# Nanobody binding at a strand and loop surface of a DUF3293 protein

The target, a bacterial DUF3293 domain-containing protein, posed two chemical demands at one site. Its strands and loops exposed a largely hydrophobic surface for a binder to cover, while one strand presented backbone groups and an asparagine that could take hydrogen-bond partners.

Target sequence: MTTSKQTCGAIISAYNPYSQQLSNEENLAAHELLRNSLLDYSYPMIESLNNDPANRWPTEKSFFVLGLNLNIVKLLGQQFDQNAIVWIGNDAIPRLILLR

Starting nanobody: QVQLQESGGGLVQAGGSLRLSCAASGRTSSTNFYGWFRQAPGKEREFVATIIVIVDVTYYTDSVKGRFTISRDNAKNTVYLQMNSLKPDDTAVYYCAASYNFFSFLFDPDNIDYWGQGTQVTVSS

Predicted structure:
């Protein structure tokens, strides 16, 4: 794989839409729906964890995906009612992108 | 340049815990990706855990999920690896790593920008 052309990535979660805590079962169901949506694009992805360093919010499962353009990532985040996504562009700096 | 100094290694019985520290110094403001690798005798260096420090997003290799936790102290430029429920198979030299590019930890470790000197962890049965 010639990976030097795919330097952009994104972190997307389906957990706790609009920052409203759901049950574990509801969050895992949304997580699997997001997985299926991401699999349609056939880009590399891994499961990641979004943590609150202040421990005031529970850890959320997320996906780290390579190769998607920013517009697609924003649409997925909006589809899953997320307030934001994390974008890592060509400069390798993680940025929070607000969706609302 | 960034310098990485590991500490906290040692000998521990199976089932025990250790906490590794990686103190980062130098030009750390642009290195957002930190992680841990390990190398057992006669084996290749393997990925353990990584953190994107600004957003506190973590990823772990399957064999350590639920047992190891990577974290960062924002004030100290220090990354930690809390290792619980240790097994003899966890015996290795553990290396701290830092990179300008997160993808290096998962897909291209030969392009990781900075390595520490390593700290020995030995888990006895």
């Amino acid at each position: 794989m010639t990976t030097s052309k795919q330097t952009c990535g994104a972190i997307i979660s389906a957990y706790n839409p609009y920052s409203q805590q759901l049950s574990n079962e509801e969050n895992l169901a949304a997580h699997e729906l997001l997985r299926n949506s991401l699999l349609d694009y056939s880009y590399p992805m891994i499961e990641s964890l979004n943590n609150d360093p202040a421990n005031r919010w529970p850890t959320e499962k997320s996906f780290f995906v390579l190769g998607l353009n920013l517009n697609i990532v924003k649409l997925l985040g909006q589809q899953f009612d997320q307030n934001a996504i994390v974008w890592i562009g060509n400069d390798a700096i993680p940025r929070l992108i607000l969706l609302r | 340049q960034v310098q990485l100094q590991e500490s906290g290694g040692g000998l521990v019985q199976a089932g025990g815990s250790l906490r590794l520290s990686c103190a980062a110094s130098g030009r750390t403001s642009s290195t957002n990706f930190y992680g841990w690798f390990r190398q057992a005798p006669g084996k290749e260096r393997e990925f353990v855990a990584t953190i994107i420090v600004i957003v506190d997003v973590t990823y772990y290799t399957d064999s350590v999920k639920g047992r190891f936790t990577i974290s960062r102290d924002n004030a100290k430029n220090t990354v930690y690896l809390q290792m619980n429920s240790l097994k003899p198979d966890d015996t290795a030299v553990y290396y701290c790593a830092a990179s300008y590019n997160f993808f290096s930890f998962l897909f291209d470790p030969d392009n990781i920008d900075y390595w520490g000197q390593g700290t020995q962890v030995t888990v006895s049965s």

All structures and outcomes described here came from computational modelling and assessment of the interface, with nothing measured. Residues are numbered sequentially along each chain, without an antibody numbering scheme. Every substitution was in the binder, and each variant was made from and compared with the best design so far, initially the starting nanobody.

## CDR1 and CDR2 around target P94

F33→L, in CDR1, ranked lower than the starting design. The phenylalanine had lain against target I88 and P94, and the leucine variant could not be placed reliably on the target. Leucine is also hydrophobic, but may have lacked the reach and flat face that suit a proline ring.

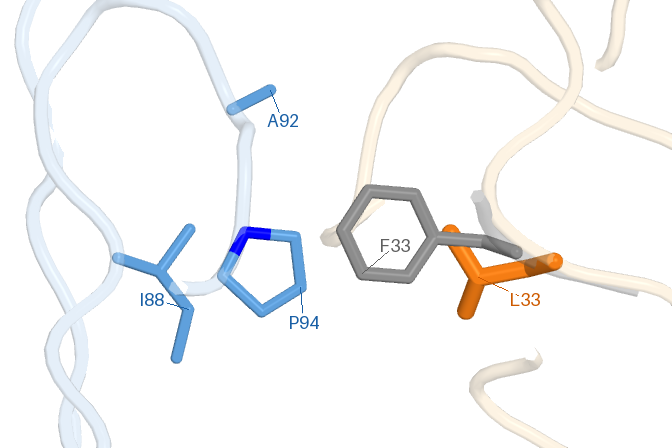
F33→L is shown near target I88, A92 and P94, with the old side chain gray, the new one orange and target residues blue. Dashes in these pictures mark polar contacts in a single prediction; the text goes by what most predictions agree on, which may be fewer bonds.

N32→I/L106→M was predicted to impair binding. N32 in CDR1 had touched target P94, and L106 in CDR3 had covered target I46. The model settled on no dependable arrangement for the variant, and the cost could not be assigned to either substitution.

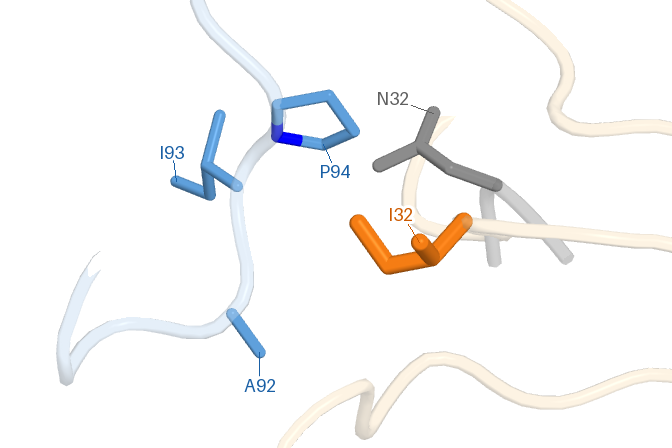
N32→I is shown with target A92, I93 and P94.

I52→L, in CDR2, ranked about level with the starting design and was not kept. Leucine met target P94 as isoleucine had, suggesting that either aliphatic shape could serve there. Binder F103 lost its contacts with target T7 and L66 without an evident penalty.

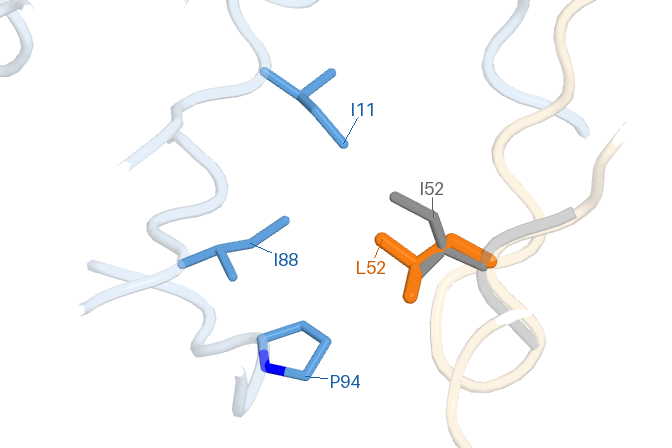
I52→L is shown with target I11, I88 and P94.

F33→Y was inferior by the score, and its position on the target was uncertain. Tyrosine retained the ring that had met target I88 and P94 but added a hydroxyl, which may have been awkward on this nonpolar patch. Together with the leucine result, this suggested that both shape and polarity mattered at position 33.

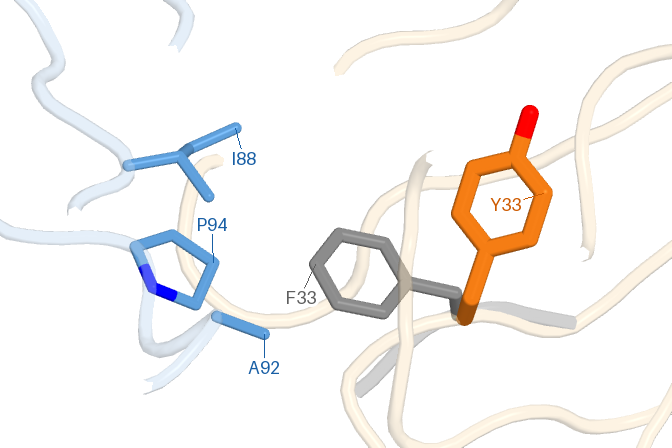
F33→Y, laid onto the earlier design's pose, is shown with target I88, A92 and P94.

## Nonpolar contacts of CDR2 and CDR3

The V55→T/F103→Y variant was predicted to bind worse. V55 in CDR2 had rested on target V86, and F103 in CDR3 on target T7 and L66. Each substitution brought a hydroxyl to a largely nonpolar contact, where shedding water could be costly. No trustworthy complex emerged to show whether one or both were responsible.

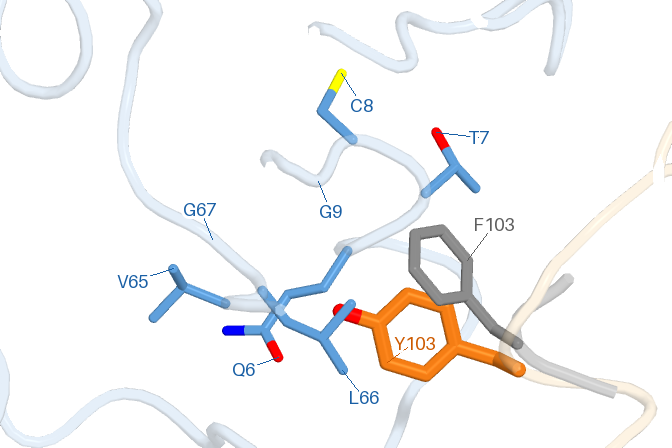
F103→Y, laid onto the earlier design's pose, is shown with target residues including T7 and L66.

V57→G, in CDR2, ranked lower. Valine had sat against target I11 and N50, and the glycine variant had no well-defined binding mode. Removing the side chain probably left I11 less covered, and may have loosened the backbone between binder D56 and T58, which both hydrogen-bonded to the target strand.

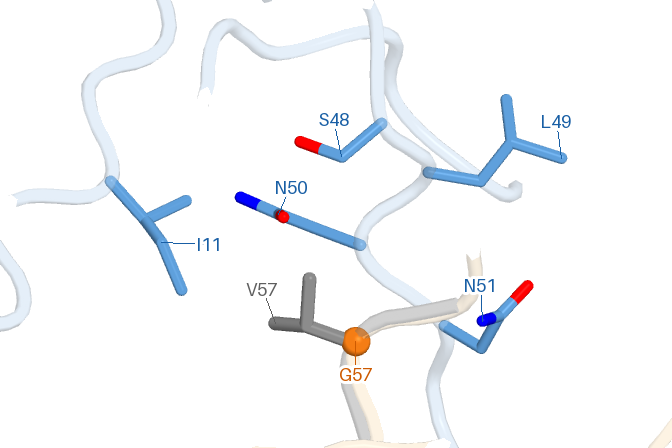
V57→G, laid onto the earlier design's pose, is shown with target I11 and S48 through N51.

## The CDR3 loop

S104→E ranked far higher and became the best design so far. Neither serine nor glutamate made a persistent contact with the target, and binder F103 lost its contact with target L66, so the contacts did not explain the gain. An effect on loop conformation or a longer-range attraction to target K5 was conceivable, but neither was established.

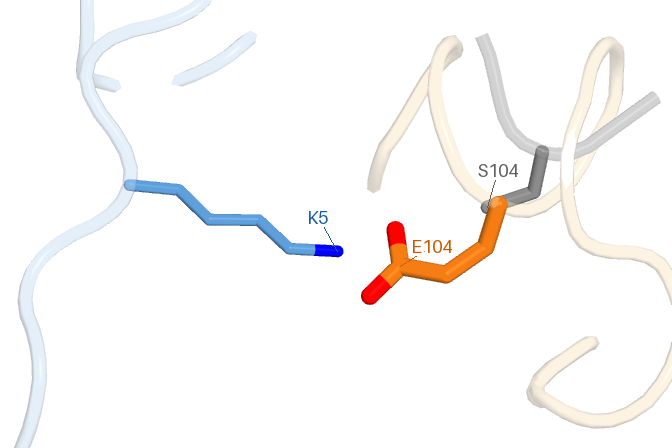
S104→E is shown with target K5.

F103→D, made with E104 in place, was predicted to impair binding severely. The phenylalanine had been touching target T7, whereas the aspartate variant found no reliable placement. A carboxylate may have been costly so near the hydrophobic surface, or unfavorable directly beside binder E104.

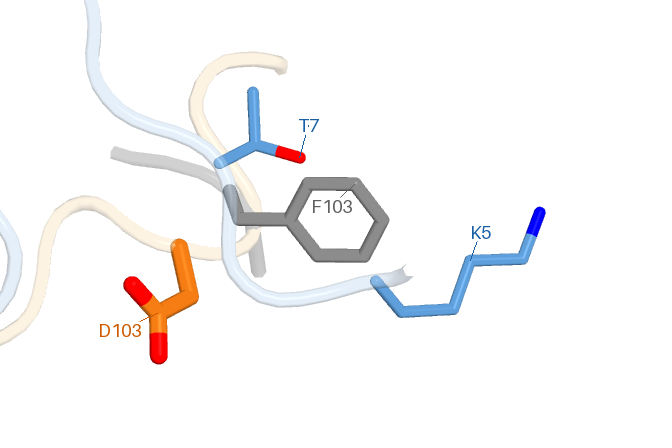
F103→D is shown with target K5 and T7.

F102→L/L106→I was far inferior by the score. In the best design so far, F102 spread across target T7, C8, G9, F64, L66 and I88, while L106 also met F64. The variant's binding mode was unresolved. Since both replacements were hydrophobic, the smaller side chain at 102, the altered branching at 106, or both probably spoiled the fit.

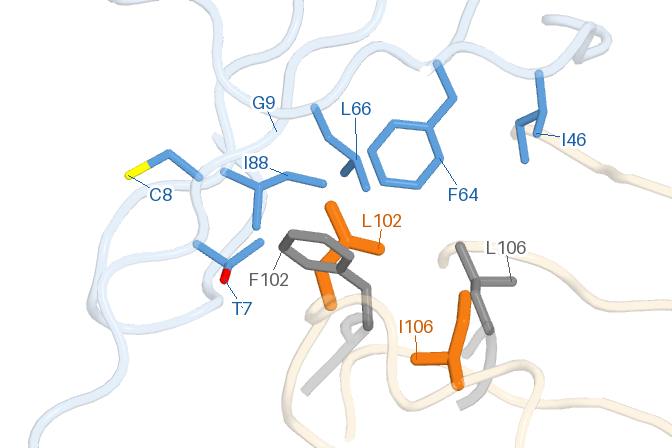
F102→L/L106→I, laid onto the earlier design's pose, is shown with target residues including I46, F64, L66 and I88.

## The P94 loop and the surface around target F64

N32→F/Y59→F was predicted to bind better and was carried forward with E104. At position 32, where asparagine had touched only target P94, phenylalanine reached I93 as well. At position 59 in CDR2, tyrosine had rested on target I46, while phenylalanine lay against S48 and F64. Binder F102 meanwhile gave up target L66 and I88. Both substitutions removed polar groups beside hydrophobic target residues, a plausible source of the gain, though their shares were not separated.

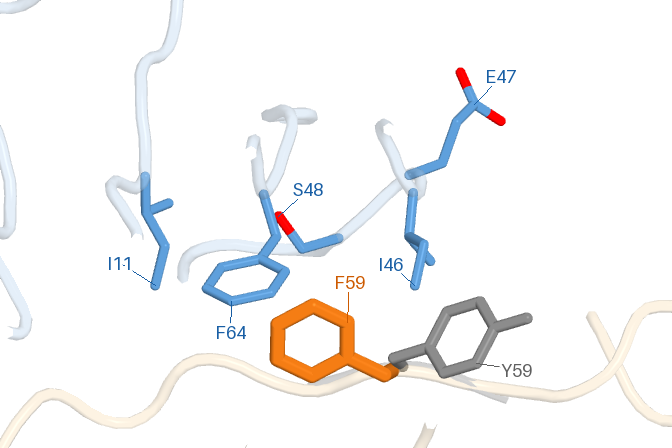
Y59→F is shown with target I11, I46, E47, S48 and F64.

N101→D/F103→G, both in CDR3, left the ranking essentially unchanged and was not adopted. Aspartate made fuller contact with target Q6, which asparagine had only grazed. Glycine scarcely reached target L66, which F103 had been covering in the best design so far. Elsewhere, binder F32 moved from target I93 to I88 and A92, binder V57 gained N50, and binder F33 and I52 left P94.

The ring at 103 was therefore dispensable in this setting, although D101 may have compensated for it. The earlier aspartate at 103 may have suffered more from its charge than from the missing ring.

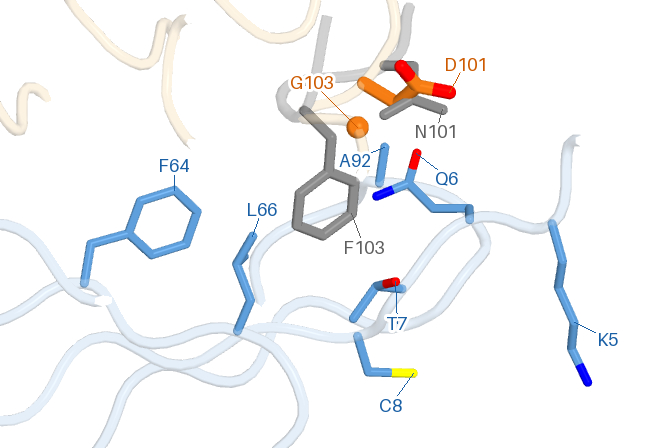
N101→D/F103→G is shown with target residues including Q6, F64 and L66.

V57→L/T58→G, both in CDR2, ranked much lower. V57 had covered target I11, while T58 had formed a backbone-to-backbone hydrogen bond with target L49 and another hydrogen bond with N51. The variant could not be positioned with confidence. Glycine removed a side-chain hydroxyl and added flexibility, and leucine may have been too long for the valine's space, but neither effect was isolated.

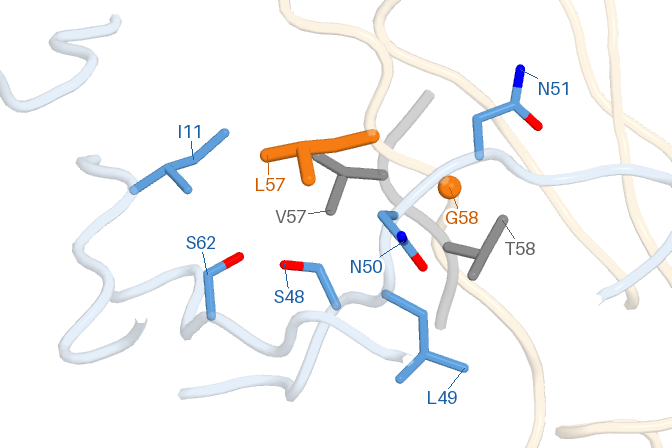
V57→L/T58→G is shown with target residues including I11, L49 and N51.

F32→A/F59→Y was predicted to bind far worse. Alanine removed the ring that had covered target I93 and P94, and tyrosine restored the hydroxyl on the ring facing target S48 and F64. No convincing complex was obtained. The result supported keeping the two phenylalanines, again without showing which mattered more.

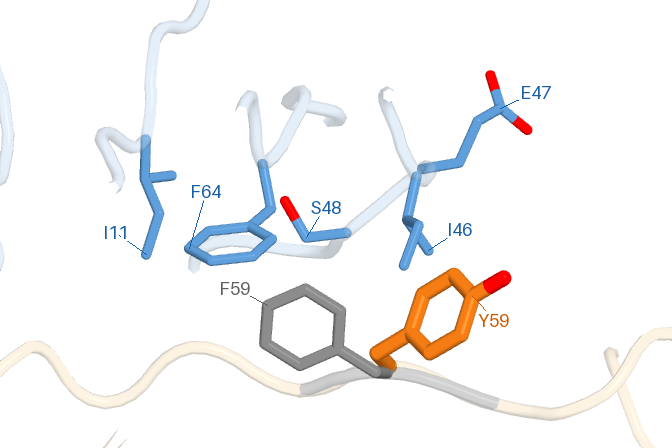
F59→Y, laid onto the earlier design's pose, is shown with target I11, I46, E47, S48 and F64.

## CDR3 near the target's N-terminal segment

F102→R/D108→S was markedly inferior by the score. Arginine hydrogen-bonded to target S4 in place of the phenylalanine's contact with F64. D108 had only brushed target K5, and serine made no lasting contact. Binder F32 shifted from target I93 to I88 and A92, V57 gained N50, and F33 and I52 left P94. Because the same shifts had accompanied the neutral N101→D/F103→G variant, the likelier causes were the lost aromatic contact, the more positive loop near K5, or both.

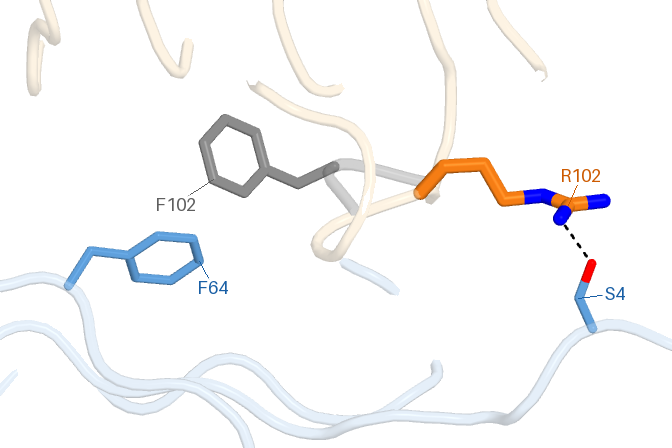
F102→R is shown with target S4 and F64.

## CDR2 along target L49 and N51

With I52→L/T58→S, the design ranked far lower. Leucine still met target P94, and serine kept both the backbone bond to L49 and the hydrogen bond to N51. However, binder F32 lost target I93 and P94, while V57 gained N50 and F103 gained G9 and I88. I52→L alone had been neutral, so the loss of threonine's methyl group and its restraint on the backbone was a reasonable suspect. That comparison had been made in the starting design, however, and leucine might have behaved differently with F32 present.

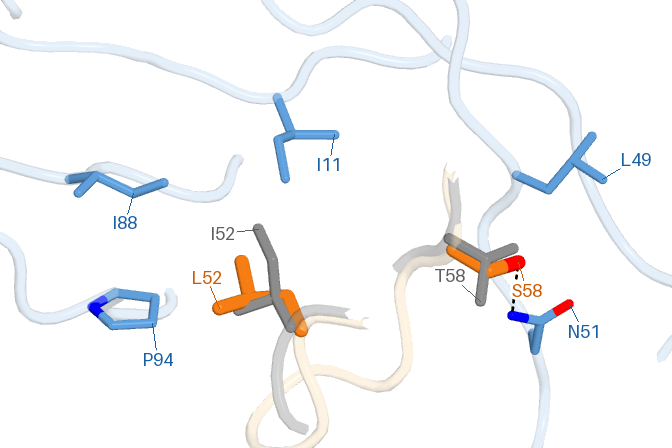
I52→L/T58→S is shown with target I11, L49, N51, I88 and P94.

V55→P/T58→A was predicted to impair binding greatly. Proline stayed against target V86, and alanine kept the backbone bond to L49 but lost the hydrogen bond to N51. Binder D56 exchanged a backbone hydrogen bond to N51 for a different hydrogen bond to that residue. Binder F32 again left target I93 and P94 as F103 gained G9 and I88. The missing hydroxyl, the rigid proline, or both may have shifted how the nanobody sat.

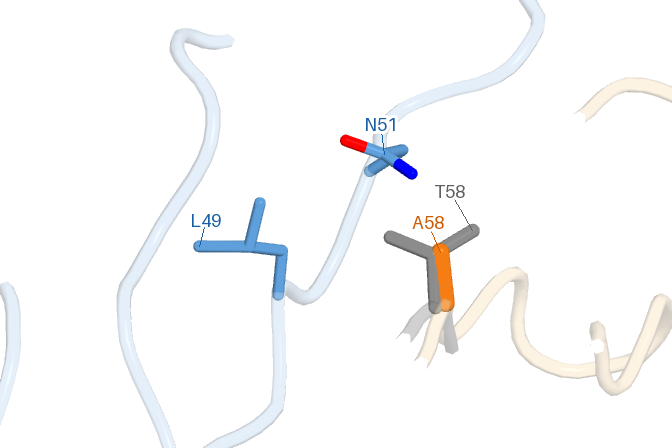
T58→A is shown with target L49 and N51.

## The interface as a whole

The best design overall carried N32→F/Y59→F/S104→E. It ranked far higher than the starting nanobody, and its predicted interface was moderately confident.

Final nanobody: QVQLQESGGGLVQAGGSLRLSCAASGRTSSTFFYGWFRQAPGKEREFVATIIVIVDVTFYTDSVKGRFTISRDNAKNTVYLQMNSLKPDDTAVYYCAASYNFFEFLFDPDNIDYWGQGTQVTVSS

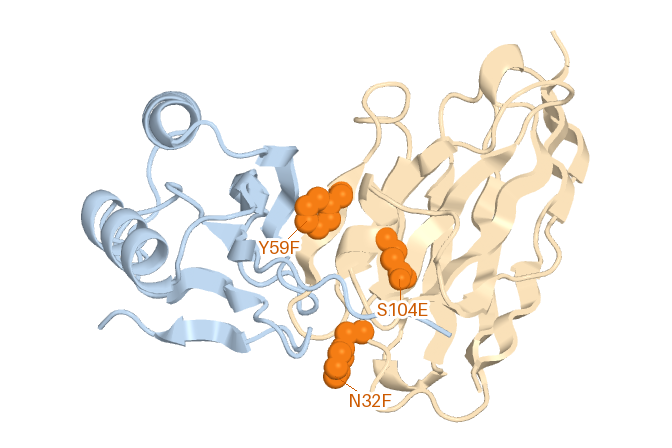
The final complex is shown with the target pale blue, the binder pale orange and the side chains that differ from the start as orange spheres.

The predictions favored a binder that paired CDR2 with the target strand and surrounded that pairing with hydrophobic side chains. Binder D56 and T58 supplied the hydrogen bonds to target N51 and L49, while V55 covered V86, V57 covered I11 and framework Y60 rested on L49. The β-branched V57 and T58 appeared worth preserving, although T58 was only ever replaced alongside another residue.

On the target's I93 and P94 loop, the models favored phenylalanine at binder positions 32 and 33, supported by an aliphatic residue at 52. Around target F64, I46 and L66, they favored F59, F102 and L106, with F107 also in contact but untested. Position 103 could do without its ring in one combination. Glutamate at 104 gave the largest predicted gain despite having no steady target contact.

The predictions argued against leucine or tyrosine at 33, glycine at 57 and aspartate at 103. On the weaker evidence of paired substitutions, they also disfavored replacing T58 or F102 and adding hydroxyls to the nonpolar contacts.